The target is a Tyr recombinase domain-containing protein.

Target sequence: MKQYKEKARERYITDAEYTALYSVSPAIVKMAMELAYLCCARQADVLSLTRSQLMENGIFIRQGKTGKQQIKAWTKRLEDAVKISGTLVTDPGIASMYVICQATGHKYTRDGFNSRWKKAKDIAKDTFPELDFNFTFHDLKAKGISDLDGTLAEKQMISGHRNITQTARYDRKIEVVPVVGGQNTQ

Starting minibinder: MKQIILTPEEIKQFEEYDKQFEFSNEMAEKYLEKGDIEKAERYMGYARKYMKLMEELFKPYLENQ

Computed backbone of the complex, before any changes:
């Protein structure tokens, strides 16, 4: 039997599956799903997002270890996802710097988040037995890329899939890019 | 899609602000782990300040469509 679990190919998450899982997810899982999907962002970048990255024009995101910076332009849906952050800490004596944080104000570790992700999927399986939840959190970024409008080149640019091994030049670009659903604004 | 293409001098300024932004977030996290809320909030404020300064560098490019 081949060992495909660690190298599983991206699986498209249907809107029905997304909506069903979202509906039973706790606040921090709802937020992570929306941020990963709308911004076409990796889990690590979503969990490390700080409140200081929220700009007037969008969310300032650094893509992975390449360091490519992008501004993910606001939509109402993206604003609503971020607004959930205000419900996470109710004690005014607790400071939080992360958009997605524990009630203590601390960041979620990958394992702590993954435990809550798995629990949400288990509840979704029980609640919607007609649907298949055999996808991973990674597949949310792929759904976002698939649902973007535009050419393959435009999607690759928005997703941040580029090699930045450029020669030493001052040619750095910061792009204001649409989120899923924001591409035909004007 | 908009592009922000900074001049060489603006790149230097952006890199300095980004460095201070990253440092401020590192210190905020450090003091949160220590339970020093006053210092943590101070550095969170610095991080927000440097992000605002970076935002000001971007502003002319975002207004000139």
């Amino acid at each position: 039997m081949k060992q495909y679990k660690e190298k599983a190919r991206e699986r498209y998450i249907t809107d029905a599956e997304y909506t069903a899982l979202y509906s039973v997810s706790p606040a921090i899982v709802k937020m992570a799903m929306e941020l990963a999907y709308l911004c076409c962002a990796r889990q690590a970048d979503v969990l490390s997002l700080t409140r200081s990255q929220l700009m007037e024009n969008g969310i300032f995101i650094r893509q992975g270890k390449t360091g490519k910076q992008q501004i993910k332009a606001w939509t109402k849906r993206l604003e609503d996802a971020v607004k959930i952050s205000g419900t996470l800490v109710t004690d005014p004596g607790i400071a939080s710097m992360y958009v997605i944080c524990q009630a203590t104000g601390h960041k979620y570790t990958r394992d702590g988040f993954n435990s809550r992700w798995k629990k949400a999927k288990d509840i979704a399986k029980d609640t919607f037995p007609e649907l298949d939840f055999n996808f991973t959190f990674h597949d949310l970024k792929a759904k976002g890329i698939s649902d973007l409008d535009g050419t393959l080149a435009e999607k690759q640019m928005i997703s941040g899939h580029r090699n930045i091994t450029q020669t030493a030049r001052y040619d750095r670009k910061i792009e204001v890019v649409p989120v899923v659903g924001g591409q035909n604004t004007q | 899609m908009k592009q922000i293409i900074l001049t060489p001098e603006e790149i230097k300024q952006f890199e300095e602000y980004d460095k201070q932004f990253e440092f401020s977030n590192e210190m905020a996290e450090k003091y949160l782990e220590k339970g020093d809320i006053e210092k943590a909030e101070r550095y969170m404020g610095y991080a927000r300040k440097y992000m605002k300064l970076m935002e000001e560098l971007f502003k002319p490019y975002l207004e000139n469509q």

All structures and outcomes here come from a model's predictions of the interface, not from measurements.

## Design 1

Q: The binder's Phe14 rests against target Phe60 and Ile174, and its Met44 against target Met97. What follows from changing phenylalanine 14 to tyrosine and methionine 44 to glutamate?

A: Predicted affinity falls sharply, so the starting design remains the current lead. The model cannot place the binder reliably. A hydroxyl or a charge may suit these hydrophobic contacts poorly.

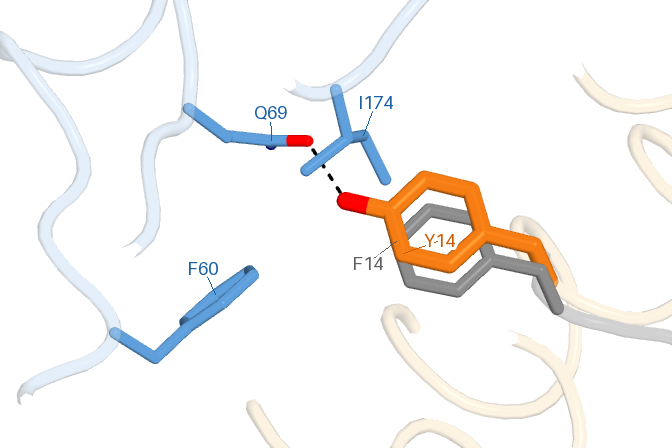
Phenylalanine 14 to tyrosine, with the old side chain gray, the new one orange, and target Phe60, Gln69 and Ile174 blue. Only one of the repeated predictions is pictured each time, with dashes for its possible hydrogen bonds; the description keeps to bonds found in a majority of the models.

## Design 2

Q: Binder Glu22 forms a salt bridge with target Arg62, while binder Glu56 has no lasting contact. How do glutamate 22 to leucine and glutamate 56 to lysine fare?

A: The design is more likely to bind, by the model, and becomes the current lead. Leu22 lies against target Arg62, Lys56 stays free, and binder Asn25 gains a hydrogen bond to target Ser52. The helix may sit better, though either replacement could be responsible.

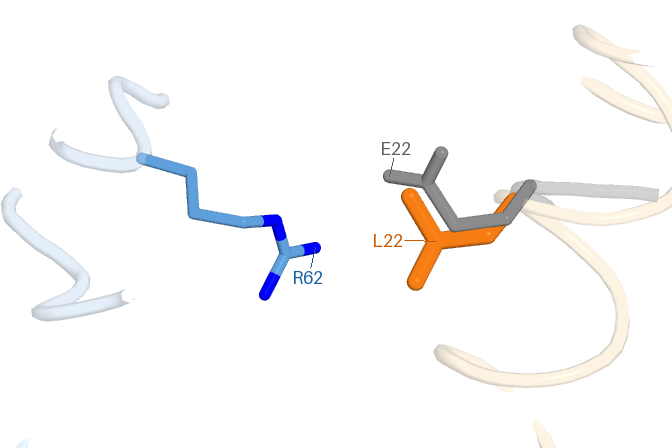
Glutamate 22 to leucine, beside target Arg62.

## Design 3

Q: Binder Ile4 pairs backbones with target Ile174, Glu55 touches target Met55 and bonds to target Glu56's backbone, and Leu62 meets target Asn57. What comes of isoleucine 4 to valine, glutamate 55 to valine and leucine 62 to tyrosine?

A: Binding becomes far less likely, by the model, and the lead stands. No dependable pose emerges, so contacts cannot explain the loss.

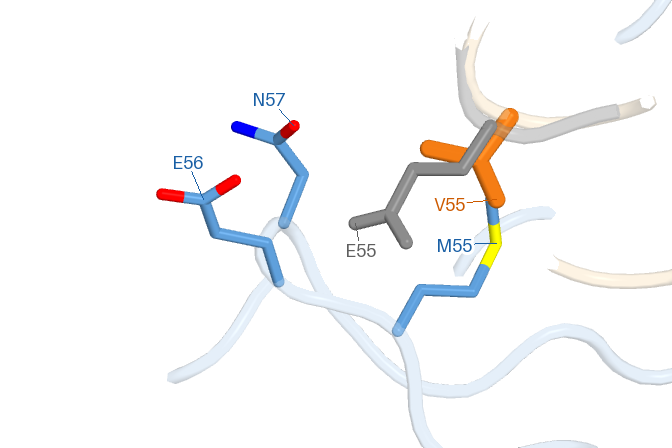
Glutamate 55 to valine, overlaid on the earlier pose near target Met55, Glu56 and Asn57.

## Design 4

Q: Binder Leu22 touches target Arg62, Ala47 grazes target Ser52, and Phe58 nestles among target Met55, Phe60, Ile71 and Ile174. What about leucine 22 to phenylalanine, alanine 47 to methionine and phenylalanine 58 to tyrosine?

A: Predicted affinity drops steeply, and none is kept. The binder's placement is uncertain, but all three side chains grow, so crowding is plausible.

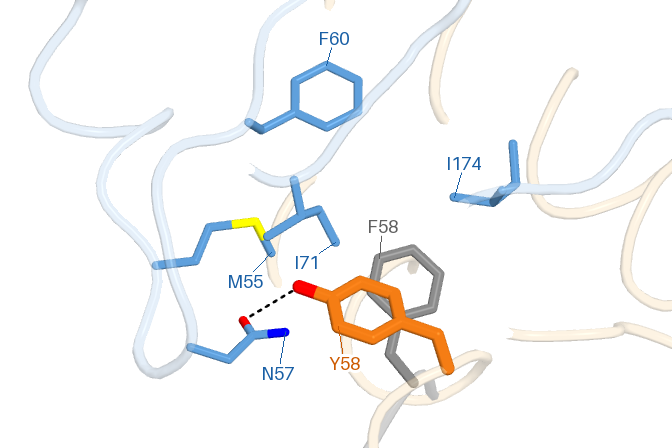
Phenylalanine 58 to tyrosine, among target Met55, Phe60, Ile71 and Ile174.

## Design 5

Q: Binder Lys2 pairs backbones with target Val176, Ile11 touches target Arg172, and Glu55 bonds to target Glu56's backbone despite their like charges. Do lysine 2 to glutamate, isoleucine 11 to lysine and glutamate 55 to leucine help?

A: No, the model finds binding much less likely and settles on no clear pose. The lead holds. Lys11 might repel target Arg172, and Leu55 cannot supply a side-chain hydrogen bond.

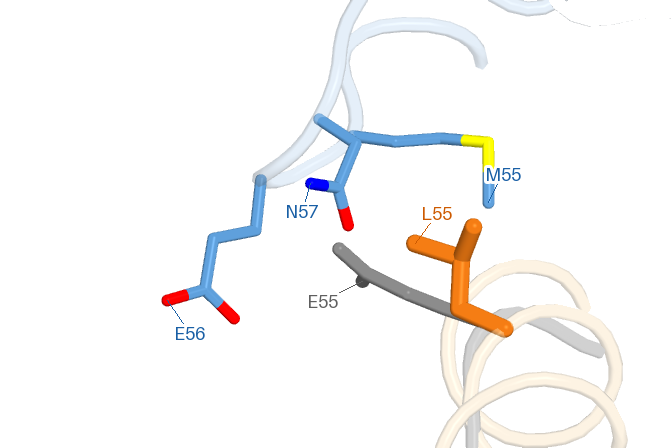
Glutamate 55 to leucine, overlaid on the earlier pose near target Met55, Glu56 and Asn57.

## Design 6

Q: Binder Phe21 leans on target Ser52, Ala40 has no stable partner, and Glu41 touches target Ala95. What results from phenylalanine 21 to asparagine, alanine 40 to glutamine and glutamate 41 to lysine?

A: Predicted affinity rises, and all three carry forward. Asn21 hydrogen-bonds to target Ser52 and Arg62, while Gln40 bonds to the backbone of target Ala95, which Lys41 also touches. The amides probably suit these polar groups, though no replacement is tested alone.

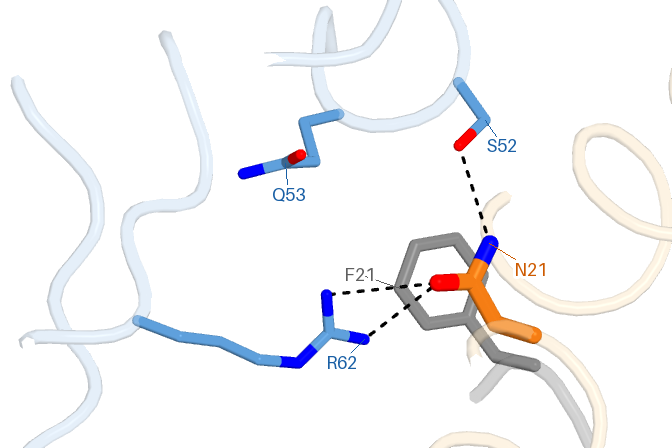
Phenylalanine 21 to asparagine, with target Ser52, Gln53 and Arg62.

## Design 7

Q: Binder Glu33 only brushes target His106, as Arg48 does target Ser52. What happens with glutamate 33 to lysine and arginine 48 to glutamine?

A: Binding is more likely, by the model, making this the current lead. Both new residues remain marginal contacts, but binder Leu32 now meets target Met97 and Gly105, and binder Met54 reaches target Phe60. The benefit may be indirect.

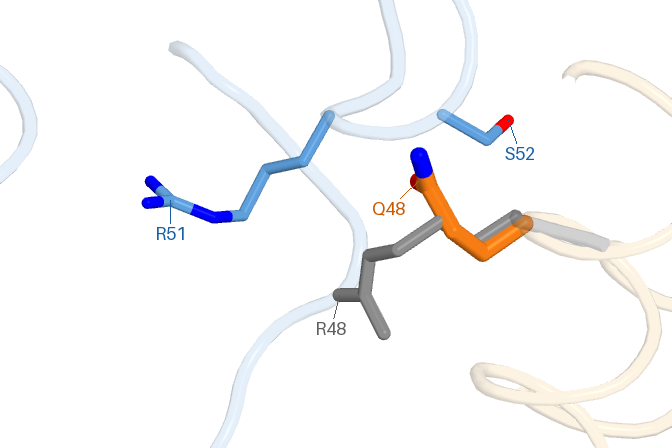
Arginine 48 to glutamine, near target Arg51 and Ser52.

## Design 8

Q: Binder Leu6 grazes target Ile174, and Met44 lies across target Ala95, Ser96 and Met97. How do leucine 6 to lysine and methionine 44 to leucine compare?

A: Predicted affinity falls far below the lead's. Lys6 skims target Arg172, Leu44 misses target Ser96, and binder Lys2 loses its backbone bond to target Val176. A loosened strand or branched leucine's poorer fit could be the cause.

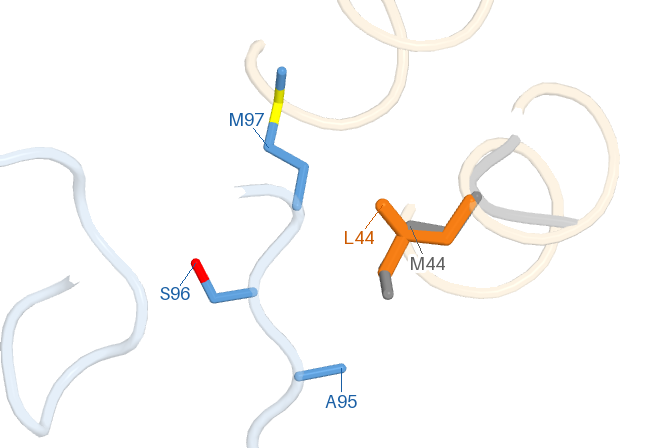
Methionine 44 to leucine, against target Ala95, Ser96 and Met97.

## Design 9

Q: Binder Phe23 makes no consistent contact, and Glu29 hydrogen-bonds to target Tyr98. What do phenylalanine 23 to tyrosine and glutamate 29 to aspartate do?

A: Predicted affinity is about the same, so the lead stays. Tyr23 remains unengaged, while Asp29 keeps the bond and also rests against target Tyr98. The shorter acid apparently reaches far enough.

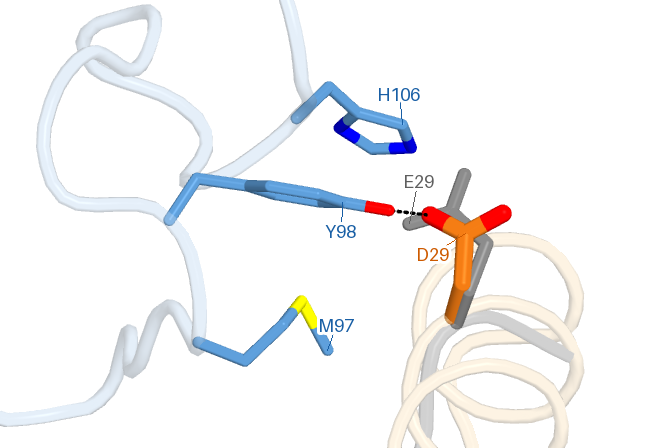
Glutamate 29 to aspartate, with target Met97, Tyr98 and His106.

## Design 10

Q: Binder Asn21 bonds to target Ser52 and Arg62, Lys41 touches target Ala95, and Phe58 covers target Met55, Ile71 and Ile174. What follows asparagine 21 to glutamine, lysine 41 to glutamate and phenylalanine 58 to asparagine?

A: This design is far less likely to bind, by the model, and is set aside. Glu41 keeps its contact, but Gln21 loses the hydrogen bonds and Asn58 scarcely reaches target Ile71. Both polar and hydrophobic losses may contribute.

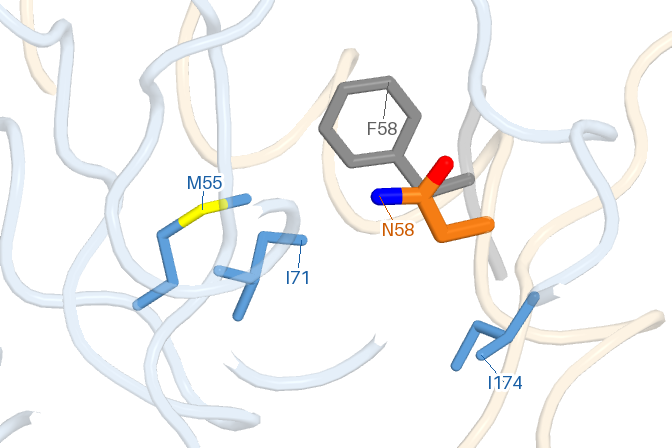
Phenylalanine 58 to asparagine, facing target Met55, Ile71 and Ile174.

## Design 11

Q: Binder Phe14 contacts target Phe60, Gln69 and Ile174, while Met51 spans target Ser52, Gln53, Met55 and Phe60. How do phenylalanine 14 to methionine and methionine 51 to tyrosine fare?

A: The model rates binding about as likely, leaving the lead in place. Tyr51 keeps the same partners, and Met14 gives up only target Phe60. Hydrogen bonds from binder Asn21 to target Arg62 and binder Asn25 to target Ser52 vanish, suggesting neither is essential.

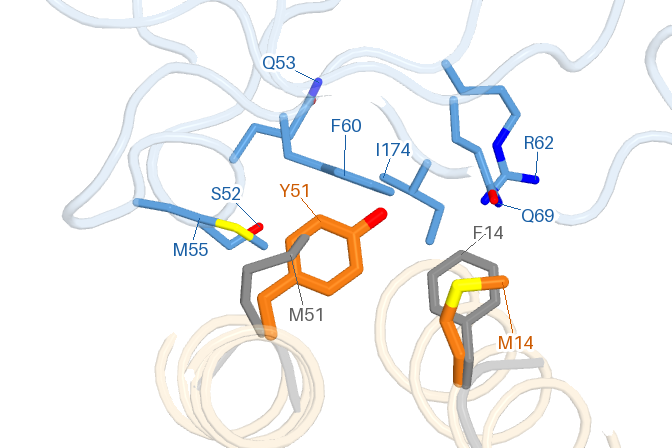
Methionine 51 to tyrosine and phenylalanine 14 to methionine, with target Ser52, Met55, Phe60, Gln69 and Ile174.

## Design 12

Q: Binder Asn25 touches target Thr50 and bonds to target Ser52, while Gln40 bonds to target Ala95's backbone. What about asparagine 25 to glutamine and glutamine 40 to alanine?

A: A large fall in predicted affinity rules the pair out. Both bonds disappear, as do binder Asn21's bond to target Ser52 and binder Leu32's contacts with target Met97 and Gly105. The losses probably add up.

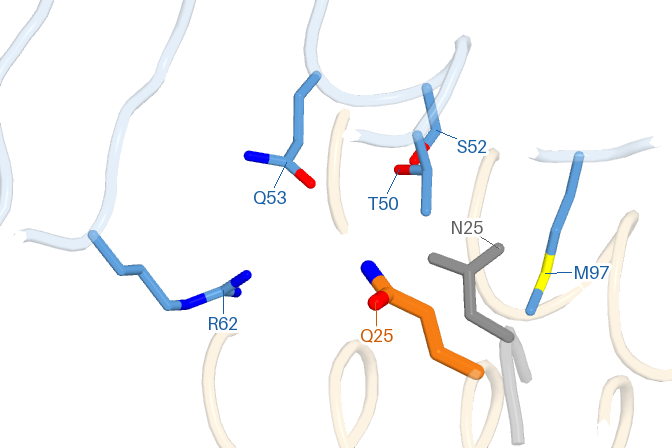
Asparagine 25 to glutamine, near target Thr50, Ser52 and Met97.

## Design 13

Q: Binder Ile4 holds target Ile174 through backbone bonding and packing, and Met51 spans target Ser52, Gln53, Met55 and Phe60. What comes of isoleucine 4 to tyrosine and methionine 51 to tyrosine?

A: Predicted affinity plunges, with no reliable pose, and the lead is unchanged. Since design 11 tolerates Tyr51, the likelier cause is a bulky ring at position 4.

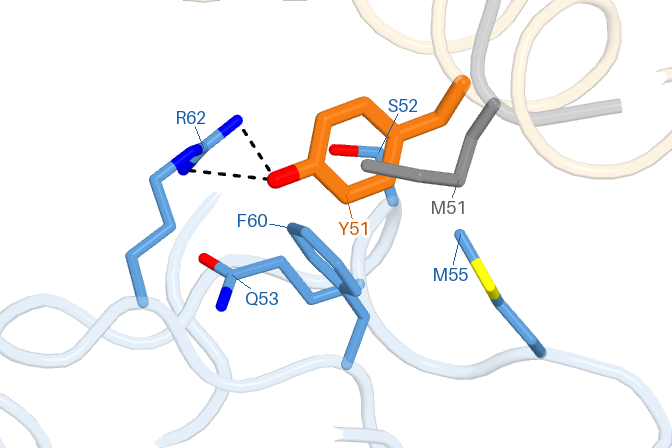
Methionine 51 to tyrosine, with target Ser52, Gln53, Met55 and Phe60.

## Design 14

Q: Binder Leu22 lies against target Arg62, and Glu29 bonds to target Tyr98. Do leucine 22 to asparagine and glutamate 29 to aspartate help?

A: Predicted affinity hardly moves, and neither is kept. Asn22 hydrogen-bonds to target Arg62, perhaps offsetting the lost packing, and Asp29 again holds target Tyr98.

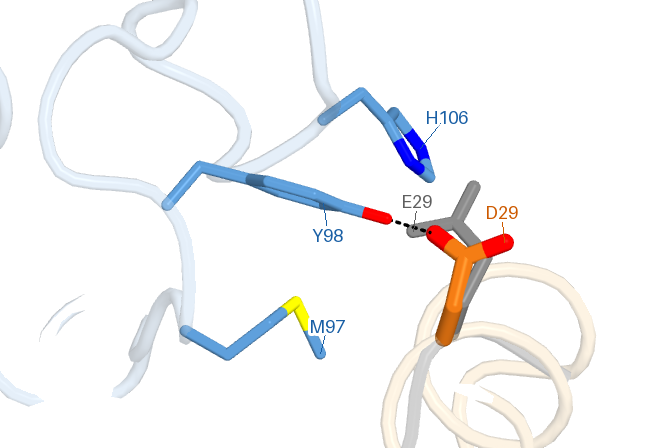
Glutamate 29 to aspartate, beside target Met97, Tyr98 and His106.

## Design 15

Q: Binder Gln3, Ile11 and Glu29 contact target Lys173, Arg172 and Tyr98, respectively. What results from glutamine 3 to glutamate, isoleucine 11 to leucine and glutamate 29 to aspartate?

A: By the model, binding is roughly as likely, so the lead remains. Glu3 only skims target Met157, Leu11 loses contact, and Asp29 keeps its bond. The packing at positions 3 and 11 seems dispensable.

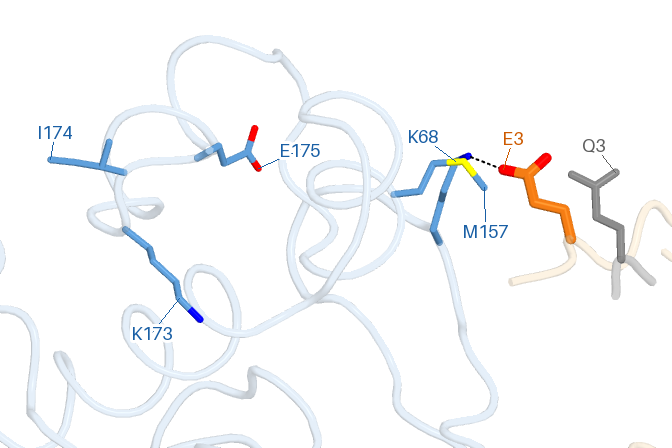
Glutamine 3 to glutamate, near target Met157, Lys173 and Glu175.

## Design 16

Q: Binder Ile4 pairs with target Ile174, and Ala28 just reaches target Met97. What happens with isoleucine 4 to leucine and alanine 28 to glutamine?

A: Predicted affinity falls heavily, and both are dropped. Leu4 preserves the pairing and Gln28 presses on target Met97, but binder Leu32 loses that residue and binder Asn25 loses target Thr50 and Ser52. Gln28 may displace its neighbours, though Leu4's shape could also matter.

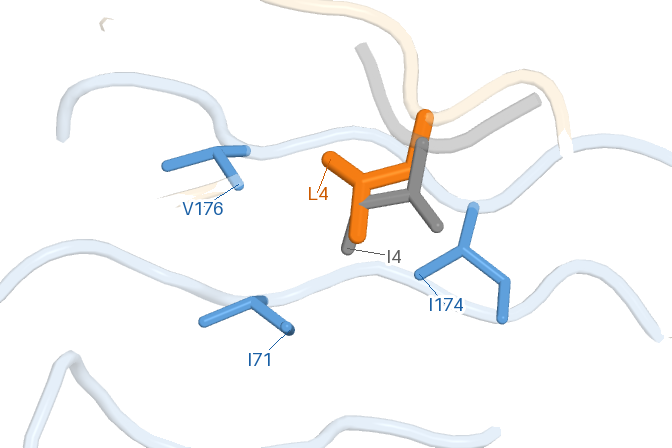
Isoleucine 4 to leucine, with target Ile71, Ile174 and Val176.

## What this target wants

The best overall is design 7, which includes the replacements from designs 2 and 6 and is far more likely to bind than the start, by the model.

Final sequence: MKQIILTPEEIKQFEEYDKQNLFSNEMAEKYLKKGDIEKQKRYMGYAQKYMKLMEKLFKPYLENQ

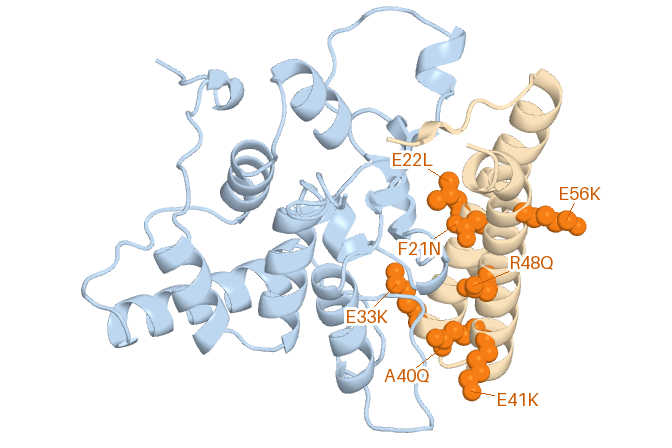
The final complex, with the target pale blue, the binder pale orange and side chains that differ from the start as orange spheres.

The predictions favor a short binder strand whose Lys2 and Ile4 pair backbones with target Val176 and Ile174. They also favor large, mostly nonpolar side chains at binder positions 14, 51 and 58, covering target Met55, Phe60, Ile71 and Ile174, with binder Leu32 and Met44 against target Met97.

Polar contacts complete the modelled interface: binder Asn21 and Asn25 at target Ser52, Gln40 at target Ala95's backbone, and acids at 15, 18 and 29 facing target Arg172, Arg62 and Tyr98. The acids at 15 and 18 are never varied. The binder appears to tolerate Met14 with Tyr51, as well as Asn22 and Asp29.

The predictions argue against replacing binder Ile4, Met44, Glu55 or Phe58, lengthening the asparagines at 21 and 25, or enlarging Ala28. Each caution is an inference from designs carrying several replacements.